# Side-chain swaps in a minibinder against an Ezakiella SpoVG family protein

The site on this SpoVG family protein from Ezakiella poses a mixed chemical problem. Its strands and loops present aromatic and aliphatic side chains among charged groups and exposed backbone, so a binder must cover greasy surface while satisfying the polar atoms beside it. All structures and binding outcomes here are computed, not measured.

Target sequence: MEITSVNVRLMENTGKLKAVCKVVMDDELAIHELKIIEGIHGLFIAMPSRQVKDEYFDIVHPVTNTMRKKMEEAIFKAYEAELARVD

Starting binder, an 82-residue miniprotein: RRLTRAEFEAFVRRYGLLSDDWTVTGFSAYELLDDDDEGIFYVNAVFTNPNGERLLYKGSLNADDEDNYDYYFFDLADFLAQ

Each round makes one swap in the baseline, the best design up to that point.

## Round 1: histidine in place of Phe27

With histidine in place of binder Phe27, predicted affinity stays about level with the baseline. Either ring, on the binder's first strand, only grazes target Glu55, which suggests that little depends on this side chain. Phenylalanine stays.

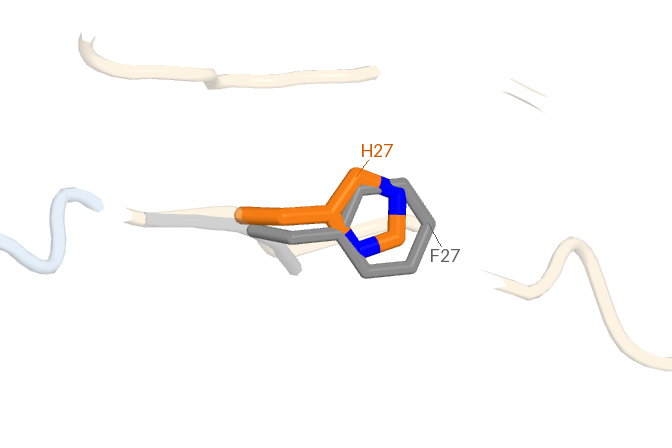
Histidine in place of Phe27, with no target residue near enough to draw; close-ups show the old side chain in gray, the new in orange and target residues in blue. Each close-up shows one of several predicted models, with close polar atoms joined by dashes; the description keeps to bonds found in a majority of the models.

## Round 2: phenylalanine in place of Leu80

With phenylalanine in place of binder Leu80, modelled recognition of the target roughly equals the baseline's. Both hydrophobic side chains reach target Tyr56 from the second helix. Binder Val46 gains contact with that tyrosine while binder Phe79 loses it, plausibly an even trade. Leucine stays.

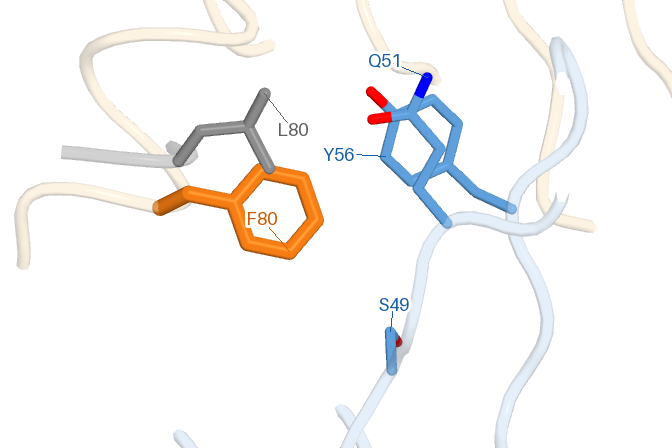
Phenylalanine in place of Leu80, with target Ser49, Gln51 and Tyr56.

## Round 3: asparagine in place of Asp70

Binding with asparagine in place of binder Asp70 is predicted to be far stronger than the baseline's. The aspartate, on the fourth strand, simply rests against target His41. Asparagine lies against target Gly39, His41 and Phe44 and hydrogen-bonds to the backbone of Ile40, His41 and Gly42. A neutral amide can both donate and accept hydrogen bonds and costs less to bury than a carboxylate, which probably suits this loop.

Binder Lys58 also gains contact with target Ile37 and loses its salt bridge to target Asp58. The Asn70 design becomes the baseline.

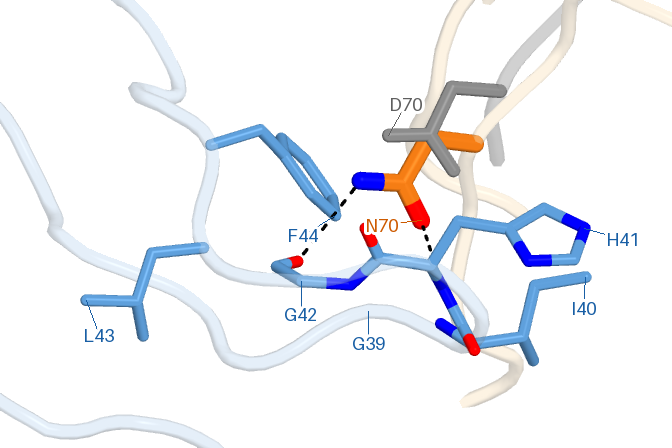
Asparagine in place of Asp70, with the target stretch from Gly39 to Phe44.

## Round 4: threonine in place of Ser28

With threonine in place of binder Ser28, predicted affinity sinks below the baseline. Threonine keeps the first-strand serine's hydrogen bond to the backbone of target Tyr56 and its contact with Phe57, and adds contact with Glu55 and Tyr56. However, binder Asn44 leaves target Phe57, and binder Lys58 leaves target Ile37. The extra methyl group may disturb the surrounding fit, and serine stays.

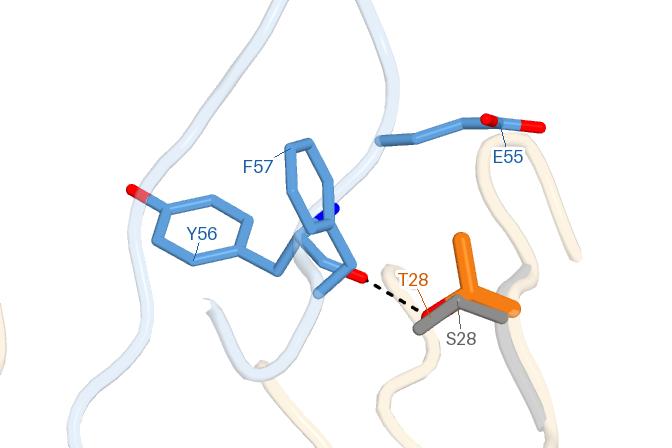
Threonine in place of Ser28, with target Glu55, Tyr56 and Phe57.

## Round 5: arginine in place of Tyr30

With arginine in place of binder Tyr30, modelled recognition is far poorer than the baseline's. Both first-strand residues touch target Asp58 and His61, but the tyrosine's hydrogen bond to Asp58 becomes a salt bridge. Charge pairing apparently cannot replace a rigid ring with a well-placed hydroxyl, perhaps because arginine is flexible and costly to strip of water. Tyrosine stays.

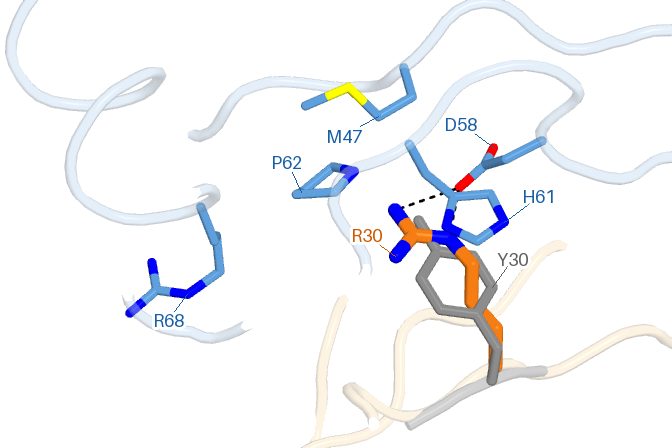
Arginine in place of Tyr30, with target Asp58, His61 and Arg68 among the residues drawn.

## Round 6: glutamate in place of Leu33

Binding with glutamate in place of binder Leu33 is computed to be on par with the baseline. Both loop residues touch target Val63 and form a backbone-to-backbone hydrogen bond with it. That bond needs no particular side chain, which may explain the tolerance. Leucine stays.

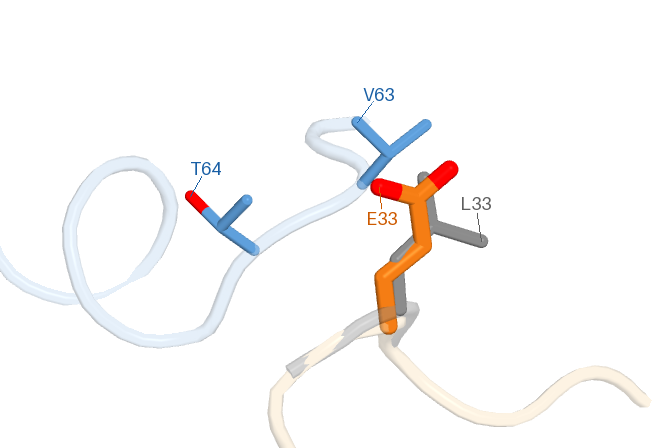
Glutamate in place of Leu33, with target Val63 and Thr64.

## Round 7: valine in place of Leu56

With valine in place of binder Leu56, predicted affinity falls far below the baseline. This third-strand position still touches target Tyr56, but the shorter side chain may fit the ring less well. Binder Asn44, Lys58 and Phe79 lose contact with target Phe57, Ile37 and Lys35, respectively. A salt bridge gained between binder Arg54 and target Asp54 does not compensate, and leucine stays.

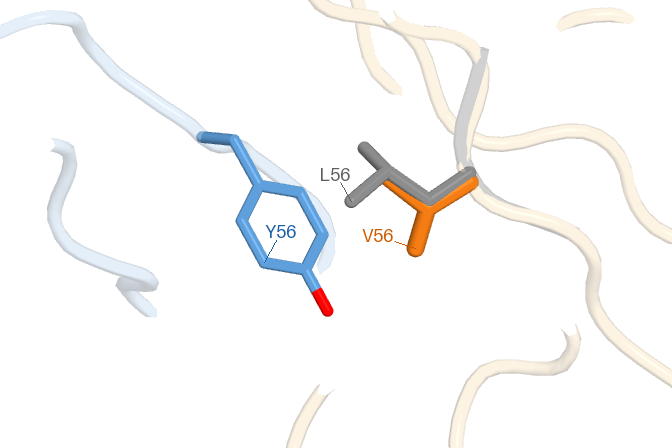
Valine in place of Leu56, with target Tyr56.

## Round 8: glutamate in place of Asn70

With glutamate in place of binder Asn70, modelled recognition is much poorer than the baseline's. Glutamate keeps most of the asparagine's contacts but loses the hydrogen bond to the backbone of target Gly42, and binder Tyr69 leaves target Ile40. Both acidic residues fare far worse here than asparagine, suggesting that the loop prefers a neutral amide. Asparagine stays.

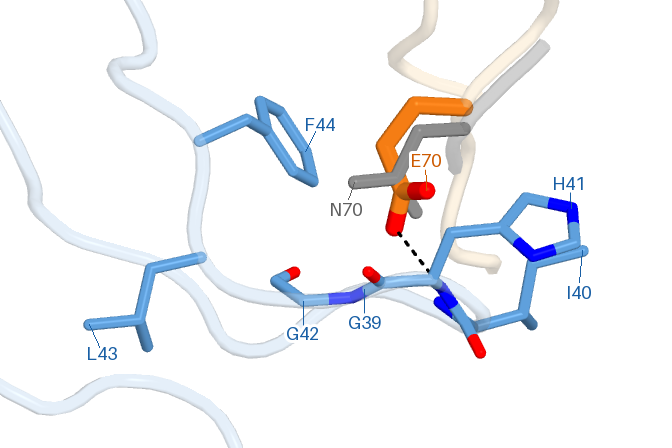
Glutamate in place of Asn70, with the target stretch from Gly39 to Phe44.

## Round 9: methionine in place of Phe74

Binding with methionine in place of binder Phe74 is predicted to be far weaker than the baseline's. The ring, on the fourth strand, lies against target Lys16 and Ile37, whereas methionine makes no lasting contact. Binder Tyr72 picks up Ile37 and salt bridges form elsewhere, but the patch seems to need the broad, rigid face at position 74. Phenylalanine stays.

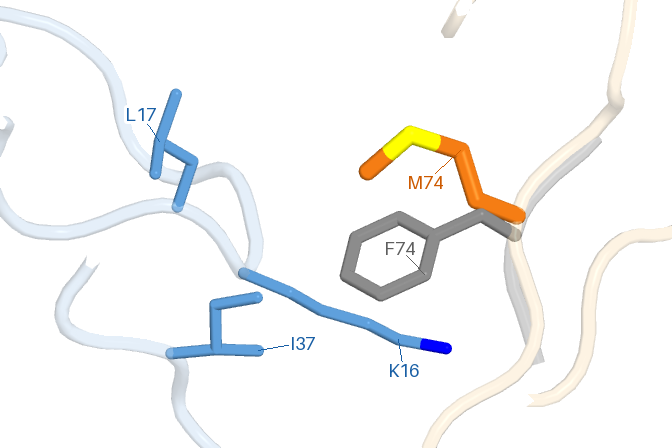
Methionine in place of Phe74, with target Lys16, Leu17 and Ile37.

## Round 10: isoleucine in place of Leu56

With isoleucine in place of binder Leu56, predicted affinity drops far below the baseline. Contact with target Tyr56 persists, while binder Lys58 again loses target Ile37. Isoleucine matches leucine in size but, like valine, branches next to the backbone, so shape probably matters as well as greasiness. Leucine stays.

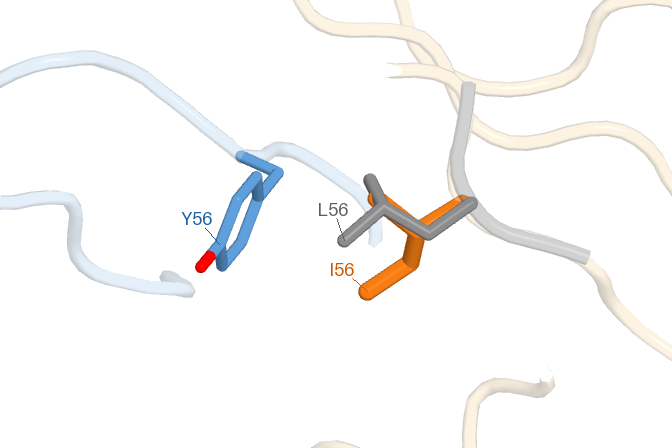
Isoleucine in place of Leu56, with target Tyr56.

## Round 11: tyrosine in place of Thr25

With tyrosine in place of binder Thr25, modelled recognition about equals the baseline's. The first-strand threonine only brushes target Asp54, and tyrosine makes fuller contact. A ring against a charged loop residue probably buries little useful surface. Threonine stays.

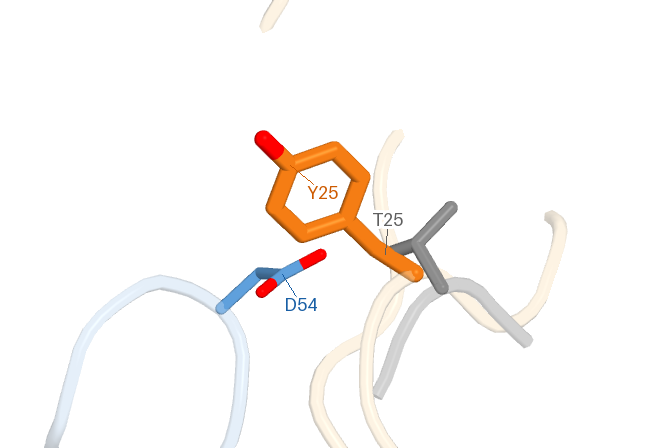
Tyrosine in place of Thr25, with target Asp54.

## Round 12: tryptophan in place of Leu56

Binding with tryptophan in place of binder Leu56 is computed to be weaker than the baseline's. The indole still meets target Tyr56, while binder Lys58 shifts from target Ile37 to Ala46. The loss is smaller than with valine or isoleucine, so extra bulk may be less disruptive than branching near the backbone. Leucine stays.

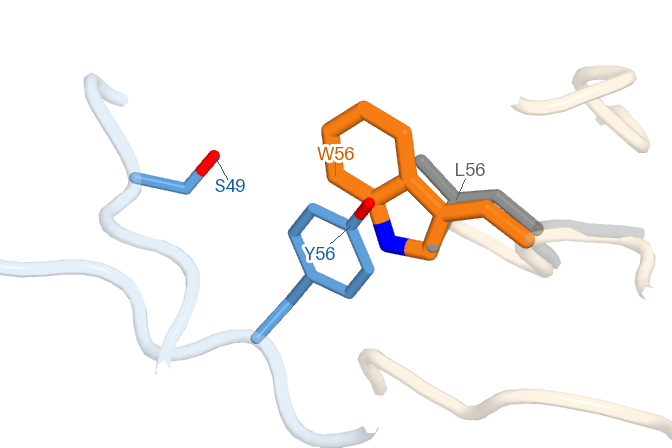
Tryptophan in place of Leu56, with target Ser49 and Tyr56.

## Round 13: tyrosine in place of Phe27

With tyrosine in place of binder Phe27, predicted affinity holds near the baseline. Like phenylalanine and histidine, it only skims target Glu55, consistent with a position on the rim of the interface. Phenylalanine stays.

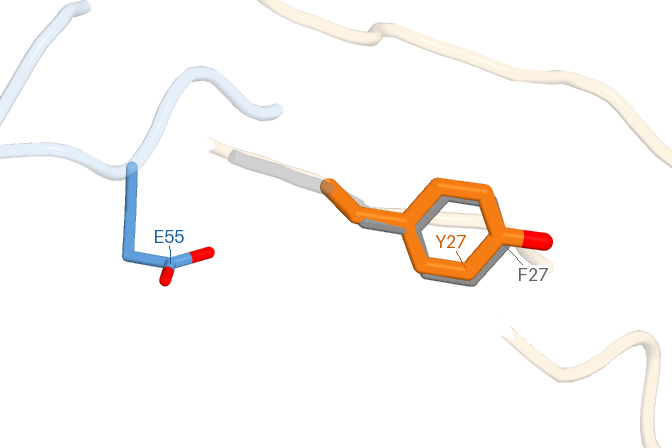
Tyrosine in place of Phe27, with target Glu55.

## Round 14: tryptophan in place of Ser28

With tryptophan in place of binder Ser28, modelled recognition is poorer than the baseline's. The indole touches target Phe57 and Asp58 but gives up the hydrogen bond to the target Tyr56 backbone, which binder Asn44 takes over. Threonine keeps that bond and also does worse, so limited room is the likelier shared cause. Serine stays.

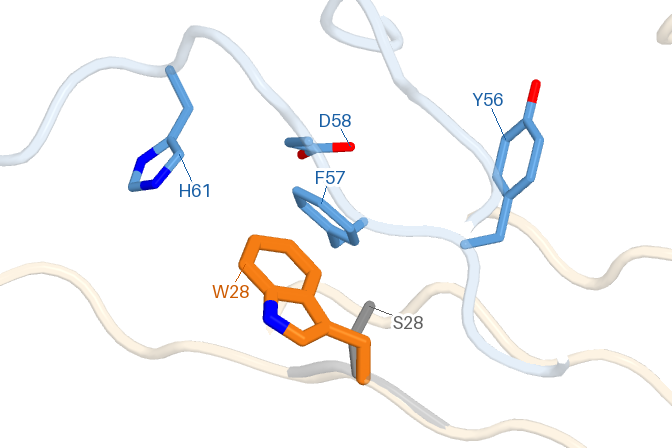
Tryptophan in place of Ser28, with target Tyr56, Phe57, Asp58 and His61.

## Round 15: isoleucine in place of Lys58

Binding with isoleucine in place of binder Lys58 is predicted to be stronger than the baseline's. The third-strand lysine touches target Ile37 and hydrogen-bonds to Ser49. Isoleucine gives up that bond but contacts both Ile37 and Phe44, a hydrophobic patch that probably suits it better than it does a charged side chain.

Elsewhere, binder Asp35 gains a hydrogen bond to target Asn65, binder Arg54 pairs with target Asp54, and binder Leu80 reaches target Gln51. Binder Ser28 loses its bond to the target backbone, and binder Asn44 leaves target Phe57. The design with Asn70 and Ile58 becomes the baseline.

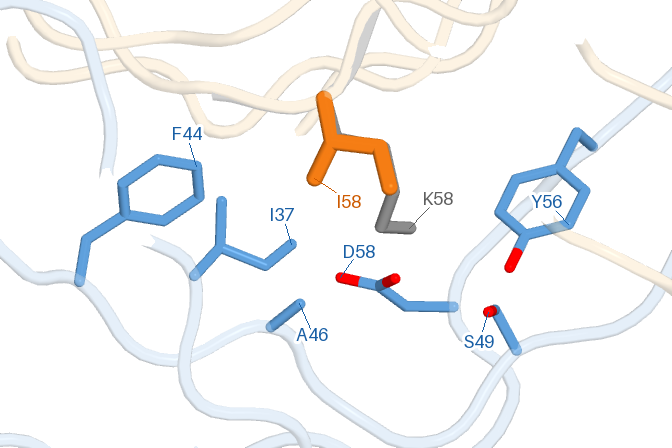
Isoleucine in place of Lys58, with target Ile37, Phe44 and Ser49 among the residues drawn.

## Round 16: tyrosine in place of Ser60

With tyrosine in place of binder Ser60, predicted affinity remains about level with the baseline. The third-strand serine has no persistent target contact, whereas tyrosine reaches target Phe44. The contacts do not explain why this brings no gain. Serine stays.

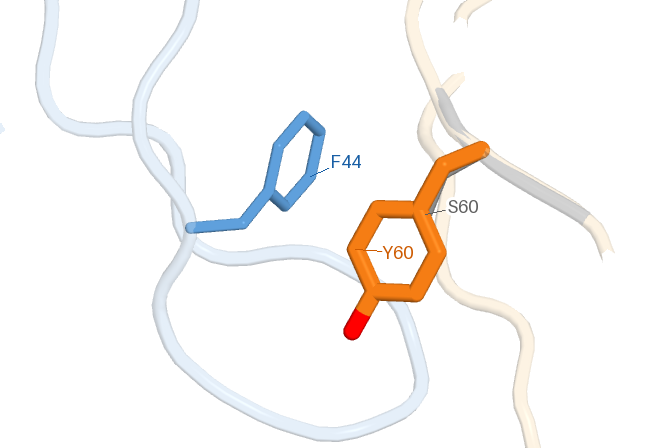
Tyrosine in place of Ser60, with target Phe44.

## Round 17: isoleucine in place of Val46

With isoleucine in place of binder Val46, modelled recognition roughly matches the baseline's. The second-strand valine grazes target Asp54 and Tyr56, and isoleucine sits more fully against Glu55 and Tyr56. Other binder residues already surround that tyrosine, perhaps leaving little to gain. Valine stays.

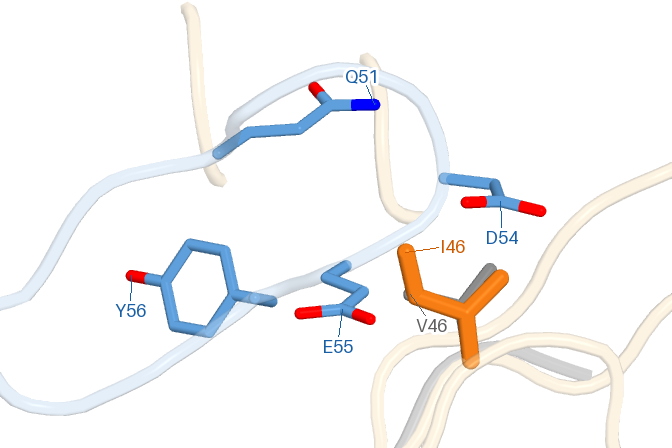
Isoleucine in place of Val46, with target Gln51, Asp54, Glu55 and Tyr56.

## Round 18: serine in place of Gly59

Binding with serine in place of binder Gly59 is computed to be weaker than the baseline's. The third-strand glycine lightly touches target Phe44, serine makes no lasting contact, and binder Asp35 loses its hydrogen bond to target Asn65. Adding a side chain may alter the strand's local shape, though the contacts leave the cause uncertain. Glycine stays.

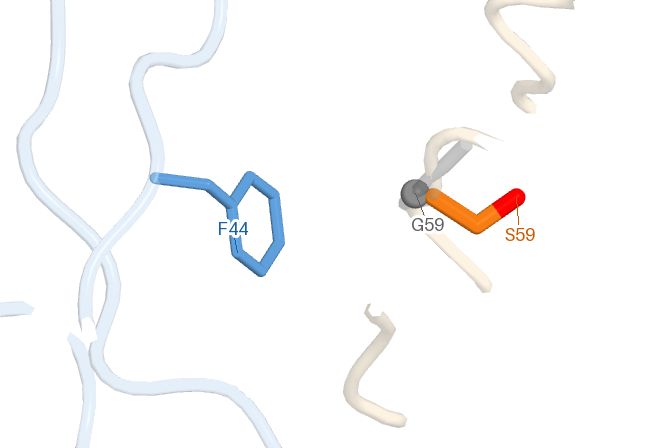
Serine in place of Gly59, with target Phe44.

## The final design

The best design carries asparagine in place of Asp70 and isoleucine in place of Lys58. It is predicted to bind far better than the starting binder, and its interface is modelled with confidence.

Final sequence: RRLTRAEFEAFVRRYGLLSDDWTVTGFSAYELLDDDDEGIFYVNAVFTNPNGERLLYIGSLNADDEDNYNYYFFDLADFLAQ

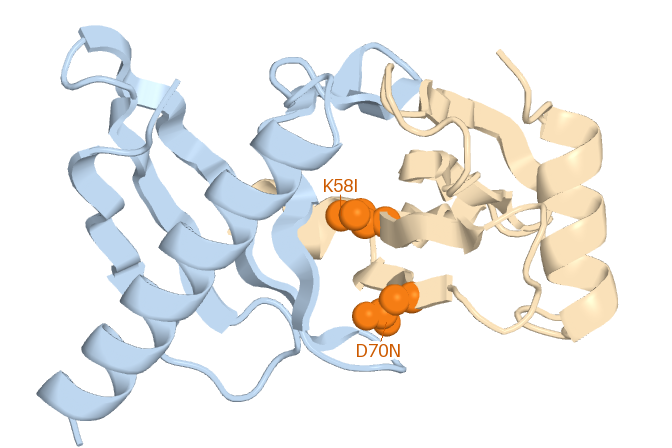
The final complex, with the target in pale blue, the binder in pale orange and the changed side chains, Ile58 and Asn70, as orange spheres.

## What this target wants from a binder

The predictions favor a neutral amide at binder position 70, against the backbone of the target's Ile40 to Gly42 loop. They favor hydrophobic cover for target Ile37, with binder Ile58 also reaching Phe44 and binder Phe74 also reaching Lys16. Leucine is the best residue tried at binder position 56, against target Tyr56, and binder Tyr30 is preferred to arginine beside target Asp58 and His61. Binder positions 28 and 59 do best kept small, as serine and glycine.

The model also has binder residues 32 to 35 lying along target Val63 to Asn65, and binder Tyr71 pairing its backbone with target Ile40. Of these, only position 33 is varied, and it tolerates glutamate. The swaps at binder positions 25, 27, 46, 60 and 80 likewise make little predicted difference.

The predictions disfavor acids at binder position 70, valine, isoleucine or tryptophan at 56, and flexible chains in place of the rings at 30 and 74. An added salt bridge or contact is not, by itself, a reason to expect tighter binding at this site.